# Designing a minibinder against a Flavobacterium DUF6265 protein

The target is the DUF6265 domain-containing protein from Flavobacterium.

Target sequence: MKPKIILVCLVLASTLGCKKDHKTNETPKQHLLERADWLIGRWESKVDGAVMIEEWQKKNDSVFDGFSIVIAGKDTVFNEKISLEQHGDQLVYTVSVDGQNQEKPVPFKLALEREKELRFENMQHDYPKVIVYTNPQKDSLVASIAARNGDKQKFFRFAKVQ

Starting binder: DDDFDFVAFAEAFARLFDFRPSPPAIALFRRALRRRRRRGASKEELRELYRRFMRLLTSLARNGADDYDEALEDFLAAQ

A model of the two together, with the target as the first chain:
């Protein structure tokens, strides 16, 4: 059995991720995107001969932009653009695969937020229907995708590099 | 040796996505790569086949595919 960390293992609700570079006038509940501040940075997952890289940057007060690439050997073999956008009191995670085919973005709405855990859902999408990000330790990111009820769940484990 | 390194890369690559293609599926891809090389494919053409194969593996993992062998066979037939 592979060690899998799919837990609401973060007991503290949170206020700690509020601060960036002095958004001094925010109220915590109106700034849901700040609860995802721990995503900001560059994350890598390495095995022999391949690396997956996911990177997140703050674009503005309402948008984080990111990308995910996979390098096998010396070649980039997969590239996605991703974003996390706040629309009122909702966060929307959007992903599109970069390529020559139609790059239709797929949105996932925030369904659960806890300290160091964000769950996004799109039950009308075939697969995945659920995307979860957790930050179980300061320099650890775990992303997972699944179908309904955790079926076909897969985990991607990253370490922070910057 | 390209074929050996490619198999190692494919196996390592699949572990990034928490799945393992079957040995027959890997063997099918290895044969397709060798066939193109024997027909005079350039290094860039072989690299592009490799990229397309890795994109397929990534898509299968992200789409929750139940039968990787069928998808790989269809891909190789289209090459």
């Amino acid at each position: 059995m592979k060690p899998k960390i799919i837990l609401v293992c973060l007991v503290l609700a949170s206020t700690l991720g509020c601060k960036k570079d002095h958004k001094t006038n925010e109220t915590p509940k109106q700034h849901l995107l700040e609860r995802a501040d721990w995503l900001i940075g560059r994350w890598e997952s390495k095995v022999d001969g391949a690396v997956m890289i996911e990177e997140w940057q703050k674009k503005n007060d309402s948008v984080f932009d990111g990308f995910s690439i996979v390098i096998a050997g010396k070649d980039t073999v997969f590239n996605e653009k991703i974003s996390l956008e706040q629309h009122g009191d909702q966060l929307v995670y959007t992903v599109s695969v970069d390529g020559q085919n139609q790059e239709k973005p797929v949105p996932f709405k925030l369904a659960l937020e806890r300290e160091k855990e964000l769950r996004f859902e799109n039950m009308q999408h075939d697969y995945p229907k659920v995307i979860v990000y957790t930050n179980p330790q300061k320099d650890s990111l775990v992303a997972s995708i699944a179908a309904r009820n955790g079926d076909k769940q897969k985990f991607f484990r990253f370490a922070k590099v910057q | 040796d390209d074929d050996f390194d490619f198999v190692a890369f494919a196996e390592a690559f699949a572990r990034l996505f928490d799945f393992r293609p079957s040995p027959p599926a890997i063997a099918l891809f290895r044969r397709a790569l060798r066939r193109r090389r024997r027909r005079g494919a350039s290094k860039e053409e072989l690299r592009e086949l490799y990229r397309r194969f890795m994109r397929l593996l990534t898509s299968l993992a992200r789409n929750g595919a139940d039968d990787y062998d069928e998808a790989l066979e269809d891909f190789l037939a289209a090459q």

Every structure and outcome here is a computed prediction, and none has been measured.

## Step 1: Asp18Tyr/Met54Phe/Asn63Arg

Binder Asp18 makes a backbone hydrogen bond to target Lys154, Met54 rests against target Ala72 and Val77, and Asn63 grazes target Tyr127. What happens when all three grow larger?

The variant comes out behind in the prediction, so the starting binder remains the reference, the design to beat. It cannot be placed reliably on the target, and no single mutation can be blamed.

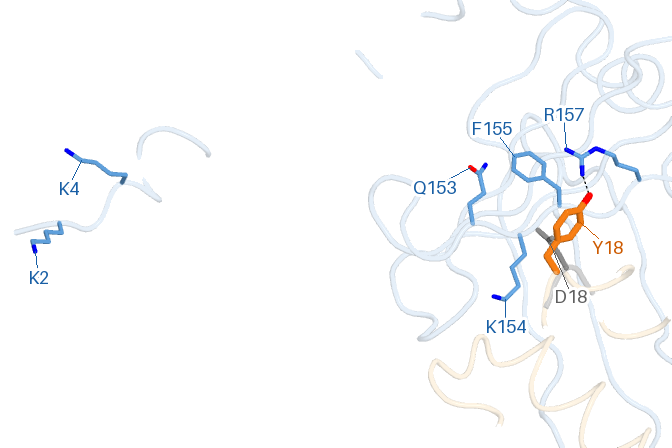
Asp18Tyr near target Gln153, Lys154 and Phe155, with the old side chain gray, the new one orange and target residues blue. Dashes in these pictures mark polar contacts in a single prediction; the text counts only contacts that most of the models share.

## Step 2: Tyr50Phe/Arg51Lys

Binder Tyr50 brushes target Ala72, Gly73 and Asp75, while Arg51 forms a salt bridge with that aspartate. Do two conservative mutations matter?

Predicted affinity is about level, and the reference stays. Phe50 has no lasting contact, and Lys51 lies against target Asp75 and Val77 without the bridge, which therefore seems dispensable here.

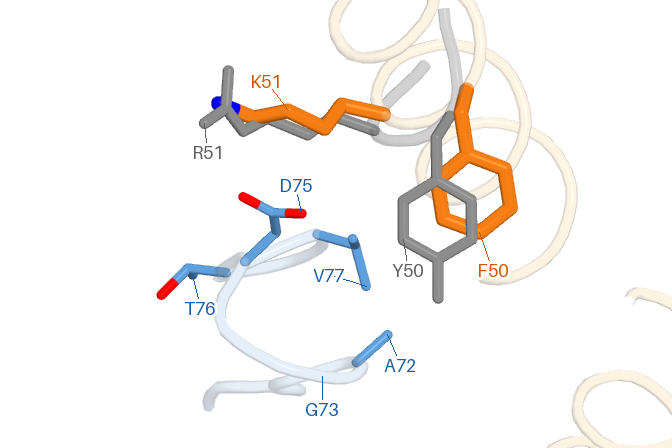
Tyr50Phe/Arg51Lys beside target Ala72, Asp75 and Val77.

## Step 3: Ala12Ser/Arg62Ala/Asn63Gly

Binder Ala12 touches target Val47, Arg62 leans on target Phe78 and pairs with Glu80, and Asn63 skims target Tyr127. How do one added hydroxyl and two shortened side chains fare?

They are expected to hurt and are dropped. No dependable binding arrangement emerges. Losing the arginine's reach and charge is a plausible cause, though it is not tested alone.

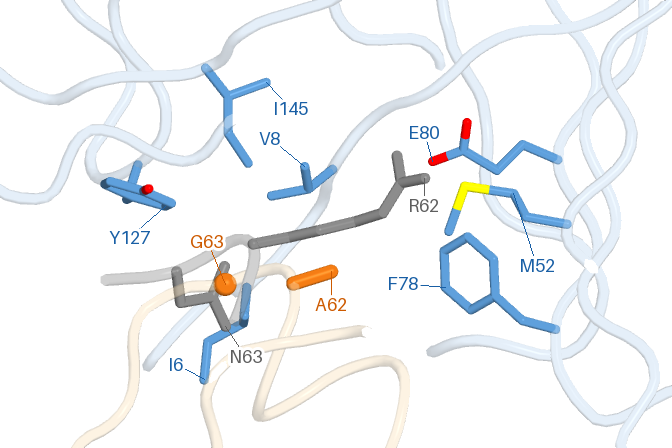
Arg62Ala/Asn63Gly with target Phe78, Glu80 and Tyr127.

## Step 4: Arg47Lys

Binder Arg47 also forms a salt bridge with target Asp75. What does lysine do in its place?

The prediction hardly moves, and the reference is unchanged. Lys47 keeps no regular contact, suggesting that this bridge contributes little.

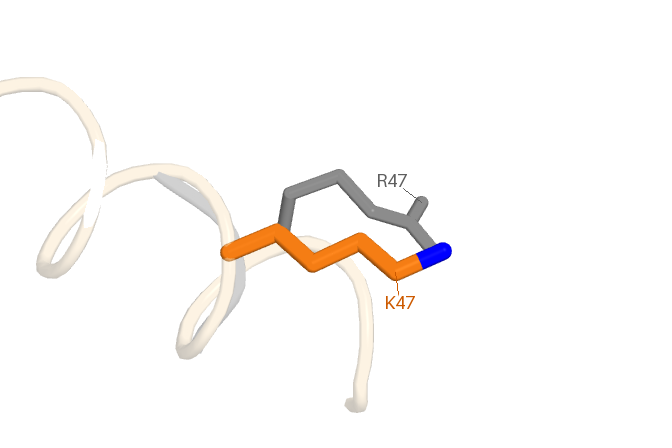
Arg47Lys, with the old binder overlaid on the new pose.

## Step 5: Phe17Tyr/Phe19Trp/Ala61Arg

Binder Phe17 sits on target Met52, Val70 and Phe156. Binder Phe19 and Ala61 just reach target Lys154, and Ala61 also grazes target Ile145. What does extra bulk bring?

The result is roughly a tie, and the mutations are not kept. Tyr17 retains only target Phe156, and Trp19 has no stable partner. Arg61 meets target Lys154, where charge repulsion may offset the added packing.

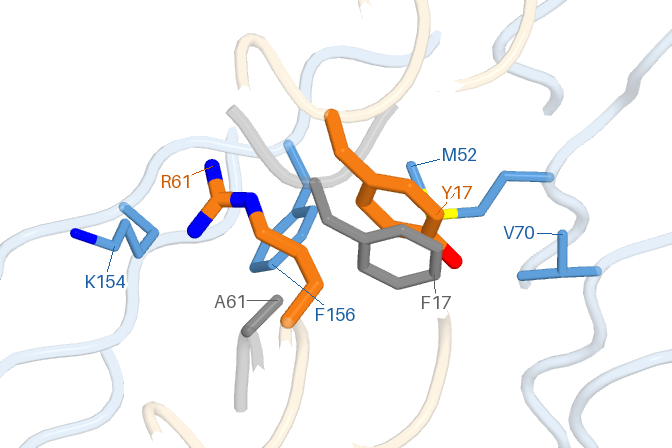
Phe17Tyr/Ala61Arg among target Met52, Val70, Lys154 and Phe156.

## Step 6: Arg55Ser/Arg62Lys

Binder Arg55 lies on target Val77, and Arg62 engages target Phe78 and Glu80. What follows from replacing both arginines?

Predicted affinity rises, making this the new reference. Ser55 still touches target Val77 and adds a hydrogen bond to its backbone, while Lys62 preserves both packing and salt bridge. Binder Arg15 also reaches target Val47. The serine's bond may anchor the helix to the strand, though neither mutation is isolated.

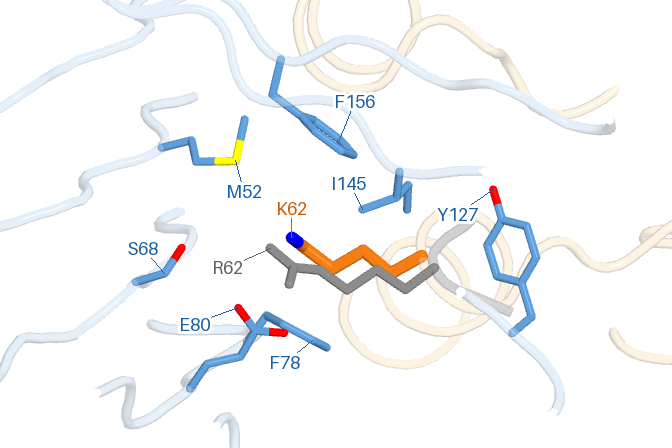
Arg62Lys near target Phe78 and Glu80.

## Step 7: Arg15Met/Arg51Phe/Asp66Glu

Binder Arg15 and Arg51 contact target Val47 and Asp75, respectively, and Asp66 pairs with target Lys152. What if both arginines turn hydrophobic and the acid lengthens?

The set is predicted to destabilize the complex severely and is discarded. Its placement is too uncertain for contacts to explain the loss.

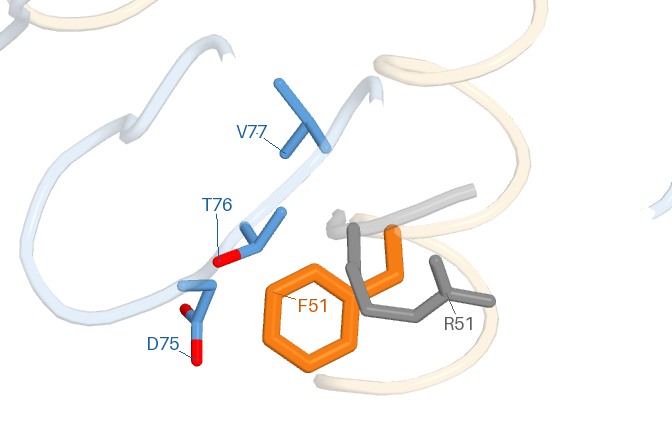
Arg51Phe beside target Asp75, Thr76 and Val77.

## Step 8: Phe9Asp

In the current reference, binder Phe9 has no persistent target contact. Does an acid here change anything?

The mutation is expected to help and joins the reference. Asp9 has no lasting partner either, but binder Phe13 gains target Ala50, Val70 and Ala72, while binder Ala12 and Arg15 leave target Val47. The benefit may be indirect, letting Phe13 settle onto a hydrophobic patch.

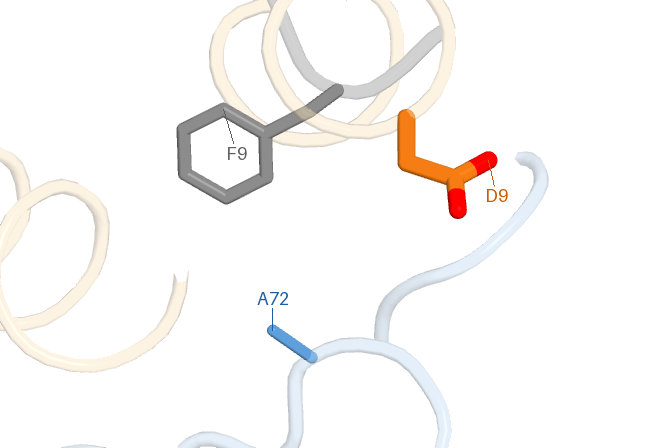
Phe9Asp with target Ala72.

## Step 9: Leu16Lys

Binder Leu16 nestles against target Ser45 and Val47. How does this site respond to a charge?

Predicted affinity falls, so leucine stays. Lys16 keeps both neighbors and hydrogen-bonds to the serine, but binder Phe13 loses target Ala72 and Val77. The new bond probably cannot repay the lost packing and the cost of a charge beside nonpolar surface.

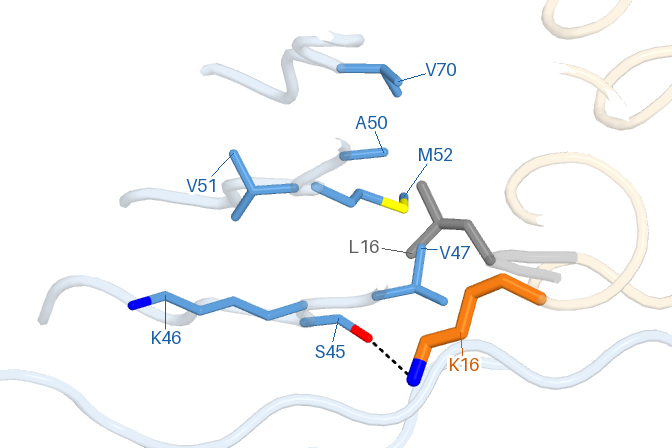
Leu16Lys near target Ser45, Lys46 and Val47.

## Step 10: Arg47Gln/Thr58Val/Ala61Val

Binder Arg47 pairs with target Asp75, Thr58 touches target Val70 and Phe78, and Ala61 skims target Ile145 and Lys154. What comes of removing a charge and adding two valines?

This variant comes out ahead in the prediction and becomes the reference. Gln47 gives up the bridge, Val58 keeps the threonine's neighbors, and Val61 meets target Lys154 and Phe156. The binder shifts, and its Asp9 bonds to the backbone of target Asp48 despite their like charges. Valines plausibly suit this largely nonpolar surface, but the credit cannot be divided.

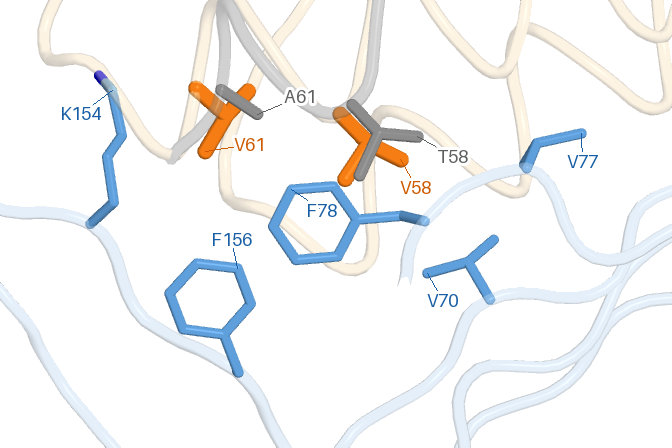
Thr58Val/Ala61Val with target Val70, Phe78, Lys154 and Phe156.

## Step 11: Tyr50Gln

Binder Tyr50 now rests on target Gly49 and Ala72 and hydrogen-bonds to the glycine's backbone. How does glutamine compare?

It is expected to hurt, and tyrosine is retained. Gln50 holds no contact, and binder Asp9 loses its bond to target Asp48. In the shifted arrangement, the tyrosine appears to brace this target loop.

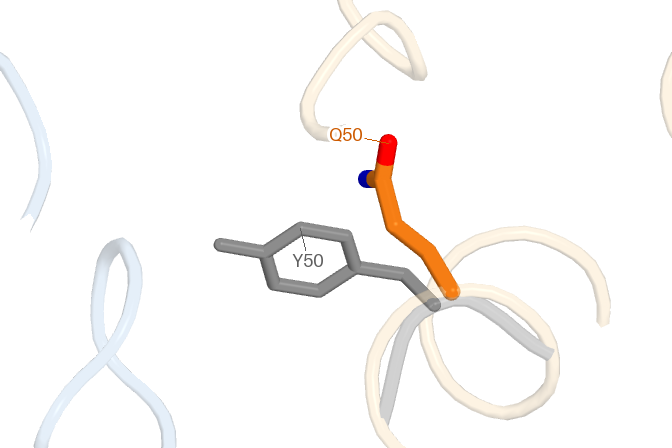
Tyr50Gln, with the old binder superimposed on the new pose.

## Step 12: Asn63Ser

Binder Asn63 makes only glancing contact with target Tyr127. Does a smaller polar residue make a difference?

Serine is predicted to stabilize the complex and is carried forward. Its contact is just as faint, so the interface offers no clear explanation.

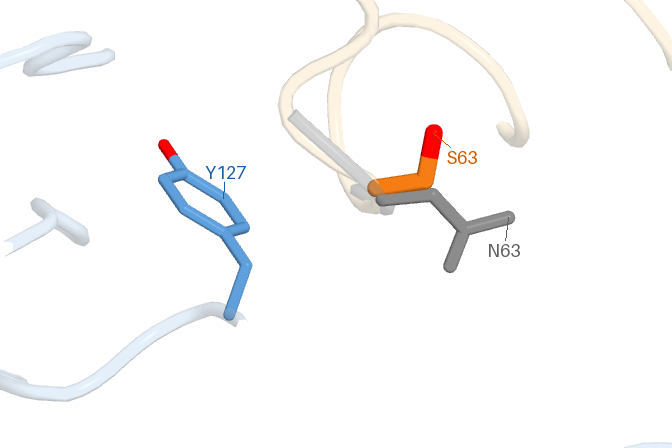
Asn63Ser beside target Tyr127.

## Step 13: Tyr50His/Ser59Thr

Binder Tyr50 holds target Gly49 and Ala72, while Ser59 brushes target Phe78. What do histidine and threonine offer?

Predicted affinity falls sharply, and neither is kept. Thr59 gains a hydrogen bond to target Gln100, but His50 has no regular partner, and binder Asp9 releases target Val47 and Asp48. Losing this region probably outweighs the new bond.

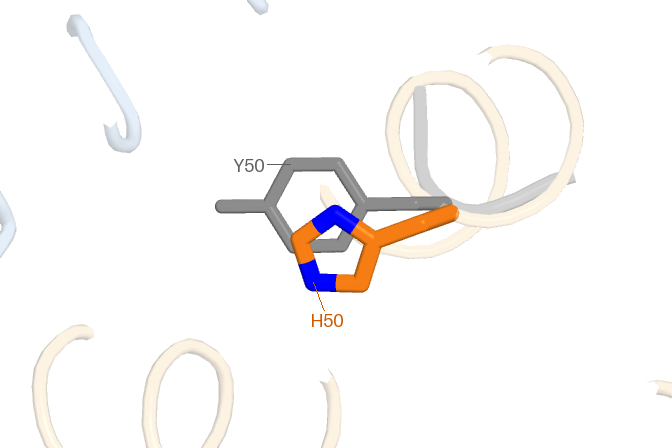
Tyr50His, with the old binder laid over the new pose.

## Step 14: Phe13Leu/Leu16Tyr/Asp66Tyr

Binder Phe13 covers target Val47, Ala50, Val51 and Val70. Binder Leu16 touches target Lys46 and Val47, and Asp66 pairs with target Lys152. What if the aromatic rings are redistributed?

The variant lands far behind in the prediction, leaving the reference intact. The binder moves: Tyr16 finds broad contact, but Leu13 scarcely reaches the target, Tyr66 cannot form the salt bridge, and Asp9 loses its hydrogen bond. Any of these losses could contribute.

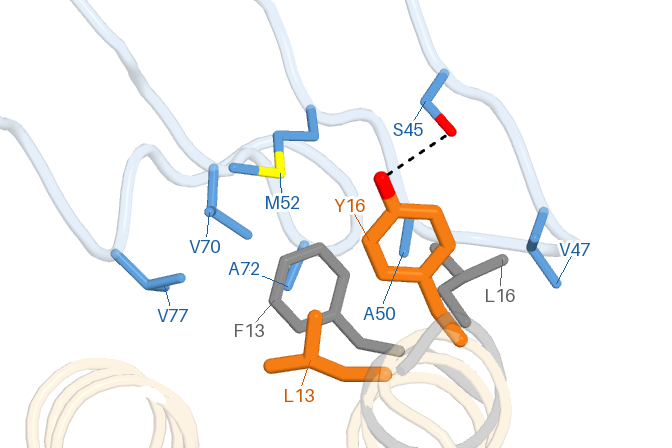
Phe13Leu/Leu16Tyr near target Val47, Ala50, Met52 and Val70, with the old binder overlaid on the new pose.

## Step 15: Tyr50His

Binder Tyr50 still bonds to target Gly49 and touches Ala72. What does histidine do alone?

It is expected to hurt badly and is rejected. The binder shifts, His50 merely grazes target Ala72 and Asp75, and binder Asp9 again lets go. This mutation could account for step 13 by itself. Like glutamine, histidine is probably too short to replace the tyrosine's hydrogen bond.

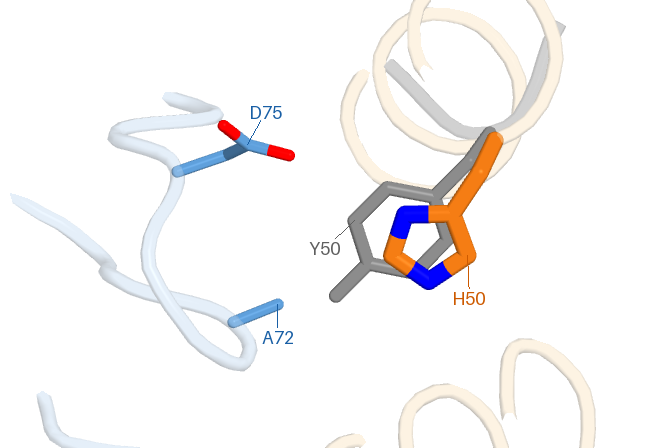
Tyr50His near target Ala72 and Asp75, with the old binder superimposed on the new pose.

## Step 16: Phe6Tyr/Phe17Leu/Leu28Gln

Binder Phe17 lies against target Met52 and Phe156, whereas binder Phe6 and Leu28 have no consistent target contact. What happens when the first shrinks and the others become more polar?

Predicted affinity rises, and all three enter the reference. Leu17 keeps both partners, while Tyr6 and Gln28 stay off the interface. Binder Ala12 and Leu16 gain target Val47 and Ser45, respectively, and Asp18 regains its backbone bond to target Lys154. Leucine may seat the helix better, although the other mutations could matter too.

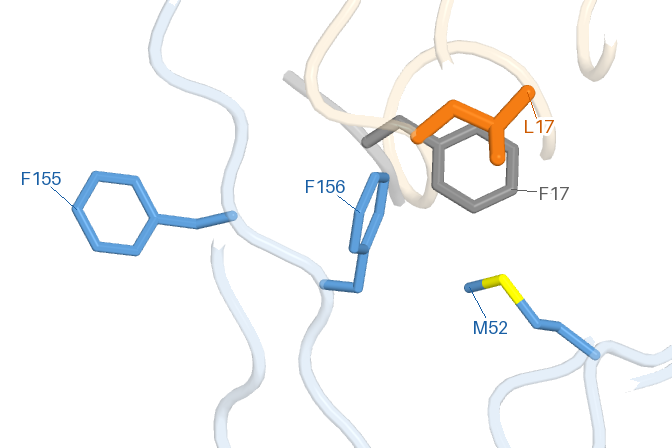
Phe17Leu with target Met52, Phe155 and Phe156.

## The resulting design

The best design is that of step 16, far ahead of the start in the prediction and with a confidently modelled interface. It carries Phe6Tyr/Phe9Asp/Phe17Leu/Leu28Gln/Arg47Gln/Arg55Ser/Thr58Val/Ala61Val/Arg62Lys/Asn63Ser.

Final sequence: DDDFDYVADAEAFARLLDFRPSPPAIAQFRRALRRRRRRGASKEELQELYRRFMSLLVSLVKSGADDYDEALEDFLAAQ

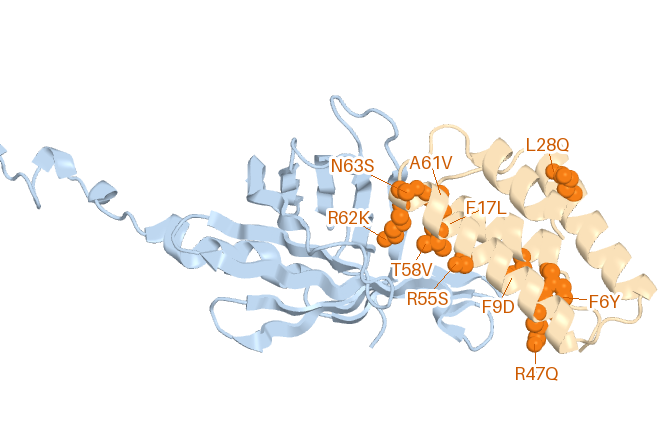
The final complex, with the target pale blue, the binder pale orange and mutated side chains as orange spheres.

## What this target wants

The predictions favor a hydrophobic center over the target's strands. Binder Phe13, Leu16 and Leu17 cover target Val47, Ala50, Met52, Val70 and Phe156. Binder Met54, Val58 and Val61 extend that cover to target Ala72, Phe78 and Lys154.

Around this center, they favor hydrogen bonds to the target's backbone: binder Tyr50 to Gly49, Asp9 to Asp48 and Gly49, Ser55 to Val77, and Asp18 to Phe155. Tyrosine at 50 has the clearest support, although phenylalanine is tolerated before the binder shifts. The best design also keeps complementary charges, with binder Arg51, Lys62 and Asp66 facing target Asp75, Glu80 and Lys152, though none is tested alone. Position 47 needs no charge.

The predictions argue against histidine or glutamine at binder position 50 and lysine at 16. More tentatively, since these mutations come in groups, they disfavor shrinking Phe13 or removing the charges at 51, 62 and 66.